# Antibody substitutions against a fatty acid-binding protein-like target

The surface covered by this antibody Fv spanned a helical segment, neighbouring strands and connecting loops of a fatty acid-binding protein-like target from *Leptinotarsa decemlineata*. It mixed hydrophobic side chains with acidic, basic and other polar groups. All structures and effects on binding here were computed, and none was measured.

Target sequence: MVQISGRYQHVENVNFFELLKKTGATDEQASAGDKTRAIMTVALDGDRVRIKLEGFGEDIENHFVLGQESDEKLQKGIVSKTTVTKEGDTLKFVAKENGSETYSRLYKFTDSGLEVIMNLEGFEAKRIYKRL

Starting Fv: VH: EVQLVESGGGLVQPGGSLRLSCAASGFGFSNANAHWVRQATGKGLEWVSGINPFGYTNYPDSVKGRFTISRENAKNSLYLQMNSLRAGDTAVYYCARHDPKHKGLPLLLAVWGQGTTVTVSS VL: DIQMTQSPSTLSASVGDRVTITCRASQSISDELAWYQQKPGKAPKLLIYKASSLESGVPSRFSGSGSGTEFTLTISSLQPDDFATYYCKQLITARTFGQGTKVEIK

The two are predicted to dock like this:
Amino acid sequence: MVQISGRYQHVENVNFFELLKKTGATDEQASAGDKTRAIMTVALDGDRVRIKLEGFGEDIENHFVLGQESDEKLQKGIVSKTTVTKEGDTLKFVAKENGSETYSRLYKFTDSGLEVIMNLEGFEAKRIYKRL
Amino acid sequence: EVQLVESGGGLVQPGGSLRLSCAASGFGFSNANAHWVRQATGKGLEWVSGINPFGYTNYPDSVKGRFTISRENAKNSLYLQMNSLRAGDTAVYYCARHDPKHKGLPLLLAVWGQGTTVTVSS
Amino acid sequence: DIQMTQSPSTLSASVGDRVTITCRASQSISDELAWYQQKPGKAPKLLIYKASSLESGVPSRFSGSGSGTEFTLTISSLQPDDFATYYCKQLITARTFGQGTKVEIK
């Protein structure tokens, strides 16, 4: 079982440029987003999860209680209704509207780092972080 | 069932400003691509703005710098601030959004409001 | 920008006719195309997405086909409710609709 709490440096993306384009970003916006390197700090304490993201736009910090829906802050003042669950070394984030899943992502933790796997209705992208 | 209702249209002089609102009922604008589309009388549909789940916004050259899309997710509302209005901006303005039931099609304009009319006249 | 060209601009037809509307993209858009119906004074209504998938509640007399740069909307037997204007839109970017095809009573 790997240590989930830690600091993680973003190092690589898979299909993130394409995900941004698919949701309407311009080539310039998608390129800038794909090149941005961020630091993520994760603190897991019992059923409480704190996630801080720095260097990807404005710095954002979110607090979750596993299994409970909460307001997740996103860039530019956007807020999502998000539930986080934990299975082994994986955190799953699910947003729902009218009972239907609209967005999900997985945080998979390993000894070497963190993969954030995003799924937009069948299209998968990854943001890959190295453990600091 | 999702419904979108636009408001804020009206008569305005050239050079004036107007703010359109779109209120959602059912599921709102969280995690959604949302858009404004306009149609002048007897003319086709023209996309004039969009905002994606990541907060990226886009505009055609005809309105860039004059129009600003925004949203308030807590109020399930989308907005279009229109400045420096011209006669050519006269149209019915619709808000529209994708529906997640159409998997992998975030830019599909699946749900539309009824429209609000903007008239720019001297 | 991807340009979408519809033909014809106007089409006169009678109830019962088979109606075909074409949409051409300036570059390949794979199957990323939607068709909309609009009646006077009303918002557009989604008919077909992903070139050929029929939206829920749309009558089976409507069908779509094509991929790449050439796409077709077909109404197999025109009904009185089908006199309207039809638009295509590419789904690669947010931007472009076709200019529309008005289907009028003959």

Numbering runs sequentially along each chain, without an antibody numbering scheme. Binder residues are marked heavy or light, and unmarked residues belong to the target. Each mutant was built on and compared with the template, the best design at that point.

## 1. Heavy Y56V

This CDR-H2 substitution was predicted to leave binding about the same. The tyrosine had rested against target L20, A25 and Q29, whereas valine reached only A25 and Q29. The ring's contact with L20 therefore seemed dispensable, but removing it brought no advantage, and the template stayed.

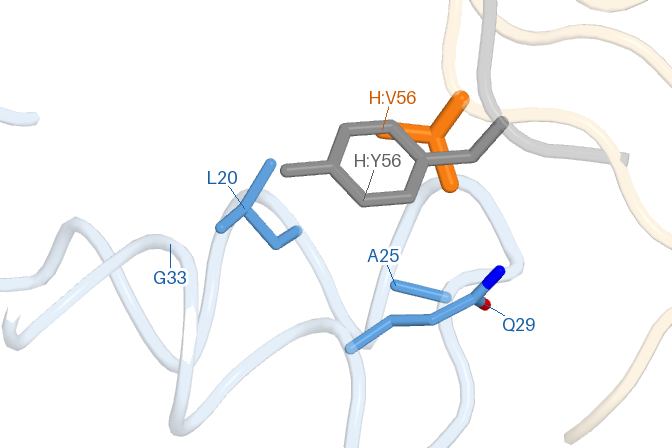
Heavy Y56V near target L20, A25 and Q29, with the old side chain gray, the new one orange and target residues blue. In every panel, a dashed line is a polar contact in that particular model; the description keeps to bonds found in a majority of the models.

## 2. Heavy F27Y and P53L

Together, these substitutions were predicted to boost binding. In CDR-H1, heavy Y27 lay against target E97 and N98 just as phenylalanine had. In CDR-H2, proline had only grazed T23 and I78, while heavy L53 reached Y103 and L120, plausibly burying more hydrophobic surface. The mutant became the template.

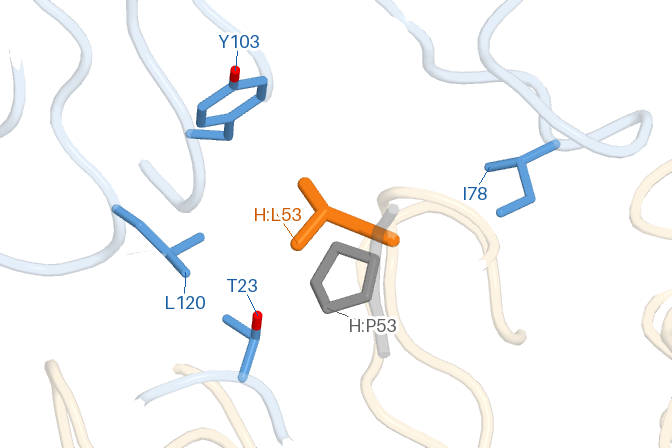
Heavy P53L with target T23, I78, Y103 and L120.

## 3. Heavy Y27F

Restoring phenylalanine made no appreciable difference to predicted binding. Either ring met target E97 and N98, so the hydroxyl appeared unimportant. This pointed to heavy P53L as the source of the preceding gain. The template kept heavy Y27.

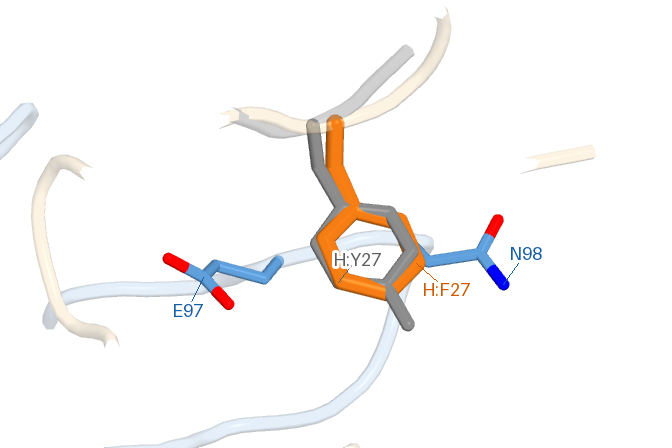
Heavy Y27F beside target E97 and N98.

## 4. Heavy H98R

Arginine at this CDR-H3 position was predicted to boost binding greatly. Histidine had hydrogen-bonded to target E121, whereas arginine lay along E97 and formed salt bridges with both E97 and E121. Its length and dependable positive charge probably suited it to spanning these carboxylates. The substitution was carried forward.

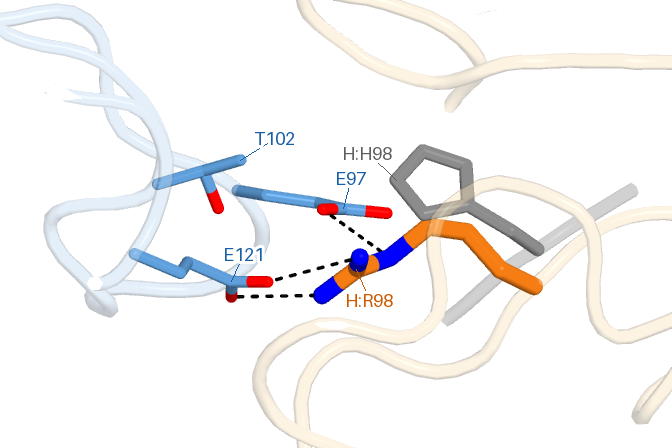
Heavy H98R with target E97, T102 and E121.

## 5. Heavy P106F and L107N

Changing these adjacent CDR-H3 residues was predicted to diminish binding. Heavy F106 extended the proline's contact with target K22 to T23, L120 and E121, but heavy N107 gave up the leucine's close fit against G24. Heavy R98 also lost its salt bridge to E97, which the added packing may not have repaid. Neither substitution was kept.

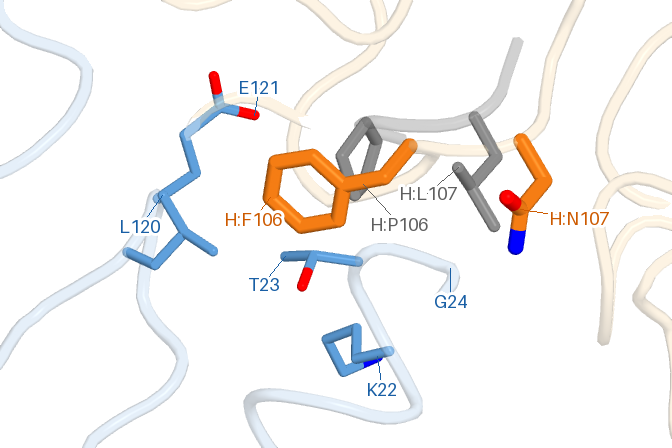
Heavy P106F and L107N near target K22, T23, G24, L120 and E121.

## 6. Heavy F54Y and light I92L

The pair was predicted to diminish binding sharply. Heavy Y54 retained contact with target L19 and L20 but exchanged Y103 for T23. Heavy L53 lost Y103 too, and the salt bridge from heavy R98 to E97 disappeared. Light residue 92, in CDR-L3, only brushed K21 in either form. A hydroxyl may fit poorly in this hydrophobic patch, although the substitutions were not separated. Both were discarded.

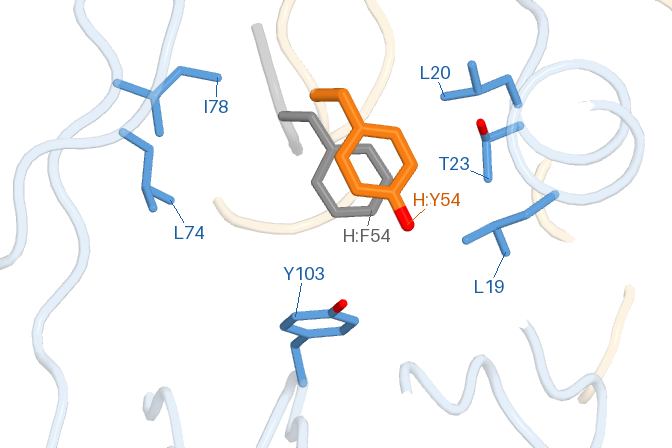
Heavy F54Y among target L19, L20, T23, L74, I78 and Y103.

## 7. Heavy G55Q and G104W

A large drop in binding was predicted for these glycine replacements. Heavy Q55 gained packing against target L74, Q75, K76 and I78. Heavy W104 added K22 and F123 while keeping the backbone hydrogen bond to E121. Meanwhile, heavy N31 lost A95 and K96, and heavy L53 lost T23. Either loop may have needed glycine's small size or backbone freedom, and the template kept both glycines.

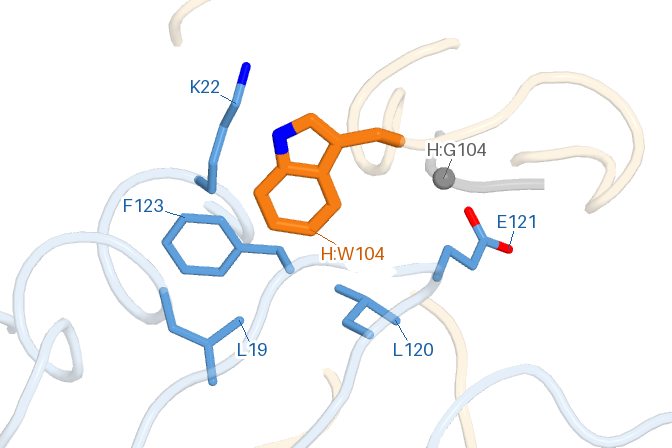
Heavy G104W with target L19, K22, L120, E121 and F123.

## 8. Heavy G28R

This CDR-H1 substitution was predicted to diminish binding. Glycine had made no lasting contact, while arginine lay against target K81, bringing positive charges together. Repulsion was a likely cause, and nearby heavy N31 also lost its contacts with A95 and K96. The mutant was set aside.

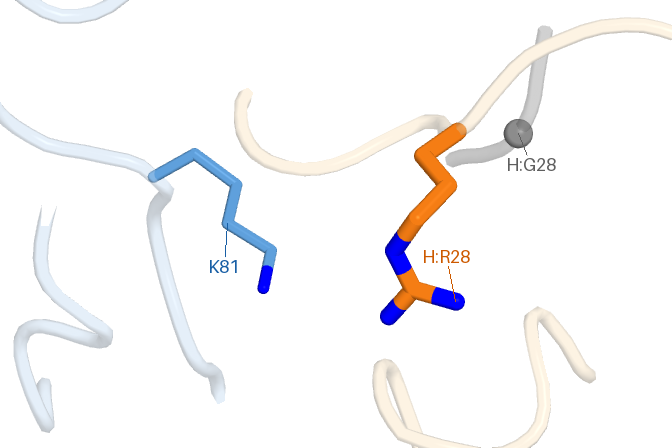
Heavy G28R beside target K81.

## 9. Heavy G55N, T57G and L105V

These substitutions were predicted to diminish binding substantially. Heavy N55 settled against target I78, heavy G57 preserved the backbone hydrogen bond to Q29, and heavy V105 skimmed E121 as leucine had. These small local changes did not explain the result, though heavy R98 lost its salt bridge to E97 and heavy N31 its bond to K96. The template was unchanged.

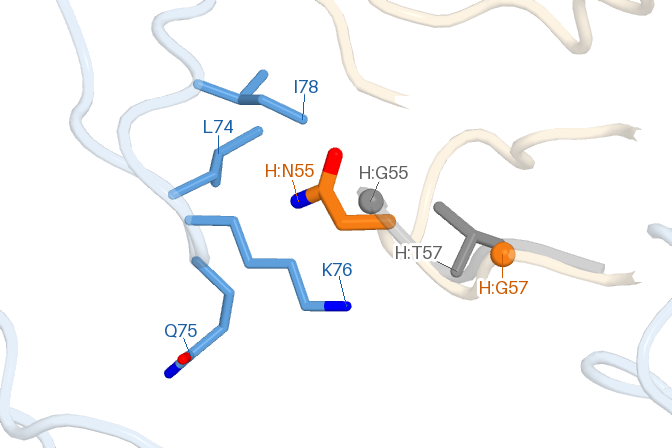
Heavy G55N and T57G near target L74, Q75, K76 and I78.

## 10. Heavy Y27F, S30D and A32S

This CDR-H1 combination was predicted to boost binding. Heavy F27 kept the contact with target N98. Heavy D30 hydrogen-bonded to S80 where serine had made only glancing contacts, and heavy S32 added a hydrogen bond to E97 to the alanine's packing. The backbone of heavy N31 also bonded to S80.

Since heavy Y27F had been neutral alone, the new polar network was the likelier cause, but its substitutions could not be credited separately. The whole set entered the template.

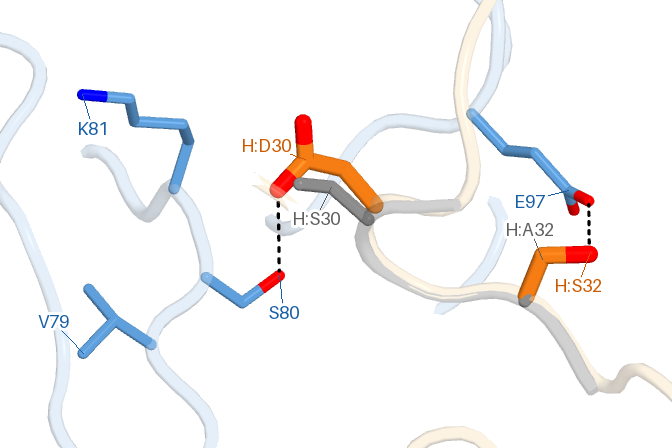
Heavy S30D and A32S with target V79, S80, K81 and E97.

## 11. Heavy R97K

Predicted binding was essentially unchanged by this CDR-H3 substitution. Lysine preserved the arginine's salt bridge with target E97, suggesting that either positive side chain could serve here. The template retained arginine.

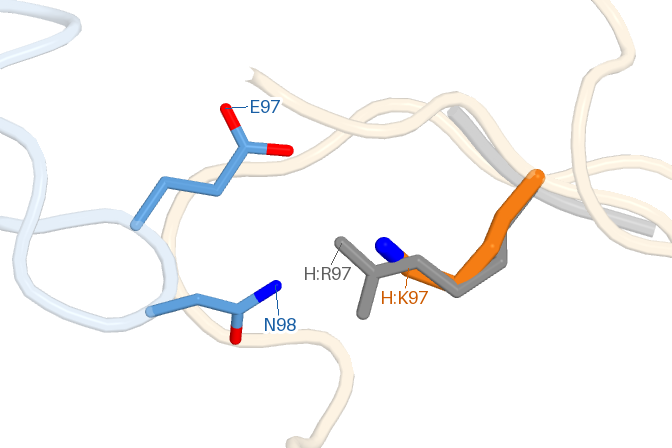
Heavy R97K near target E97 and N98.

## 12. Heavy L105P

Proline here was predicted to diminish binding severely. Leucine had scarcely reached target E121 and proline made no sustained contact, so direct packing explained little. Across the interface, heavy N31 lost hydrogen bonds to S80, K81 and K96. An altered CDR-H3 shape may have shifted how the Fv sat. The leucine stayed.

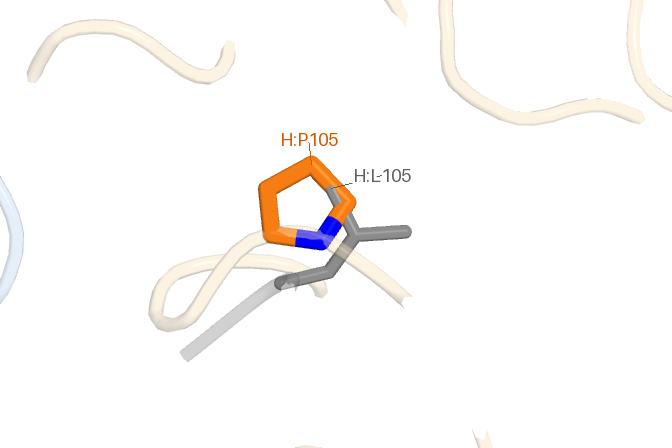
Heavy L105P, with no target residue close enough to be drawn.

## 13. Heavy L53D and L105I

This mutant was predicted to diminish binding greatly. It could not be placed reliably on the target, so its contacts were unknown. Heavy L53 had lain against T23 and Y103, where burying a carboxylate would probably be costly. Heavy L105I might also have disturbed CDR-H3, leaving the cause unresolved. Neither was retained.

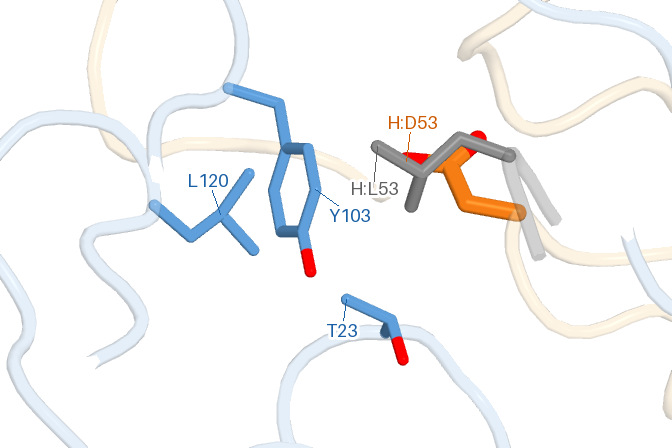
Heavy L53D with target T23, Y103 and L120.

## 14. Heavy D30S, S32A and L107N

These CDR-H1 reversions, combined with asparagine in CDR-H3, were predicted to diminish binding strongly. Heavy S30 bonded to the target V79 backbone instead of S80, and heavy A32 could not hydrogen-bond to E97. Heavy N107 lost the leucine's packing on T23 and G24. Loosening both the strand and helix sides probably contributed, and the template stood.

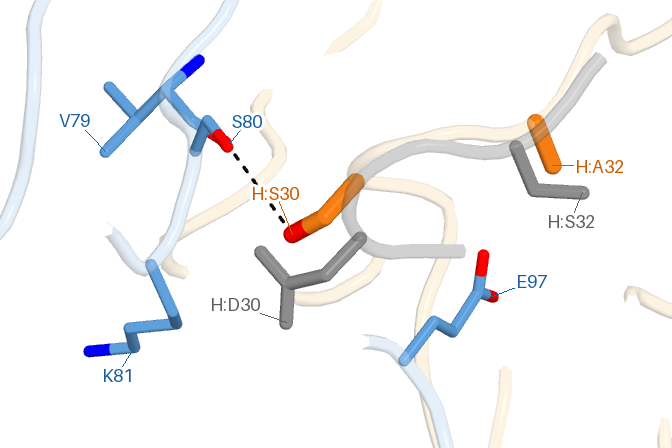
Heavy D30S and S32A near target V79, S80, K81 and E97.

## 15. Heavy F54S

The smaller side chain was predicted to diminish binding. Phenylalanine had nestled against target L20, T23 and Y103, whereas serine made only faint contact with L74, Q75 and I78. Together with the earlier tyrosine mutant, this suggested a preference for a large, wholly nonpolar side chain. Phenylalanine was kept.

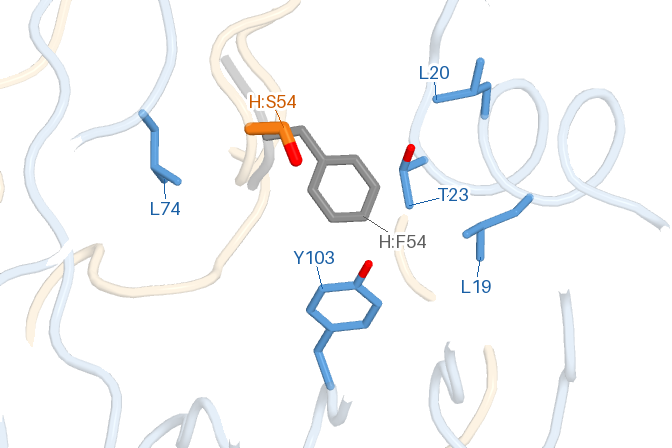
Heavy F54S among target L19, L20, T23, L74 and Y103.

## 16. Heavy I51W, N58Q and R98N

A steep fall in binding was predicted for this combination. Heavy W51 added target K76 to the existing I78 contact, and heavy Q58 bonded to Q29 as well as the G24 backbone. Short, uncharged heavy N98, however, lost the salt bridges to E97 and E121. That loss was the likeliest cause given the earlier gain from arginine, though it was not isolated. The mutant was dropped.

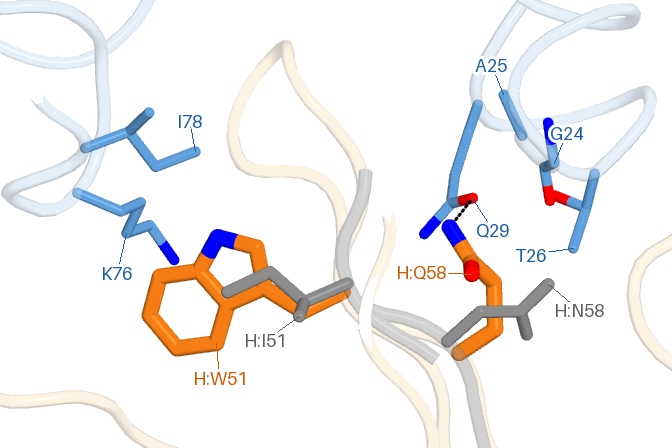
Heavy N58Q and I51W with target G24, A25, T26, Q29, K76 and I78.

## 17. Heavy P106S

Serine was predicted to leave binding roughly level. It kept the proline's contact with target T23 but lost K22, and heavy L107 slipped off T23. Neither the proline ring nor its K22 contact appeared essential. The template remained in place.

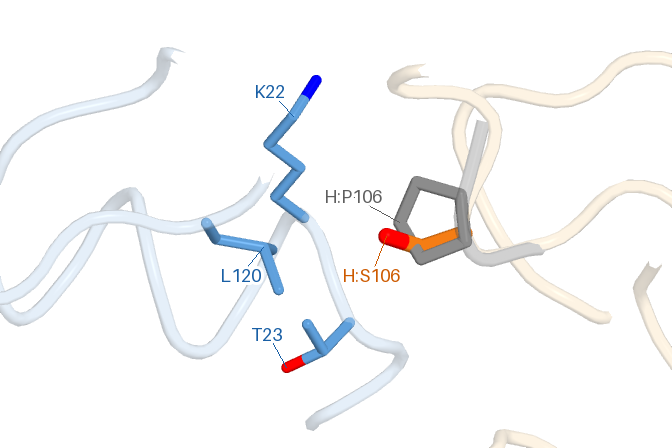
Heavy P106S near target K22, T23 and L120.

## The best design and what the target favored

The best design was mutant 10, which was predicted to bind far better than the start and had a confidently modelled interface. It carried heavy S30D, A32S, P53L and H98R, with heavy position 27 back at phenylalanine and the light chain unchanged.

Final Fv: VH: EVQLVESGGGLVQPGGSLRLSCAASGFGFDNSNAHWVRQATGKGLEWVSGINLFGYTNYPDSVKGRFTISRENAKNSLYLQMNSLRAGDTAVYYCARRDPKHKGLPLLLAVWGQGTTVTVSS VL: DIQMTQSPSTLSASVGDRVTITCRASQSISDELAWYQQKPGKAPKLLIYKASSLESGVPSRFSGSGSGTEFTLTISSLQPDDFATYYCKQLITARTFGQGTKVEIK

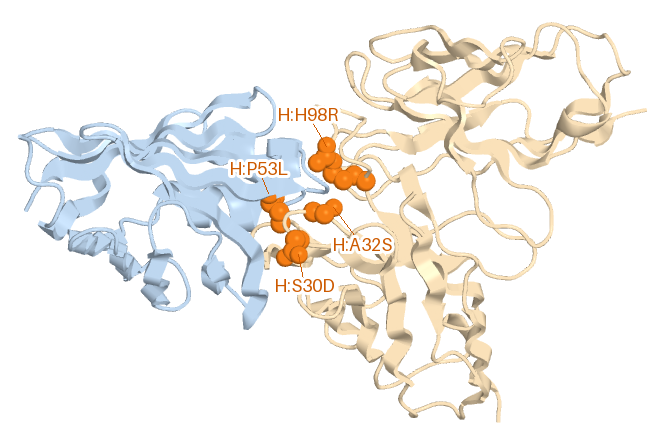
The whole final complex, with the target pale blue, the binder pale orange and side chains that differ from the start as orange spheres.

Most clearly, the predictions favored positive charge facing target E97 and E121, with arginine at heavy 98 and arginine or lysine at heavy 97. They also favored nonpolar leucine and phenylalanine at heavy 53 and 54, against the patch around L20, T23 and Y103. Along the strands, they preferred short hydrogen-bonding side chains, with heavy D30, N31 and S32 engaging S80, E97 and nearby backbone groups. Heavy N52 and N58 bonded to T23 and G24, though neither was varied alone.

There was latitude for tyrosine at heavy 27, valine at heavy 56 and serine at heavy 106. The predictions argued against arginine at heavy 28 beside target K81, serine at heavy 54 and proline at heavy 105. With less certainty, because these changes came in combinations, they also disfavored a negative charge at heavy 53, other replacements of heavy L105, asparagine at heavy 107 and larger residues in place of heavy G55 or G104.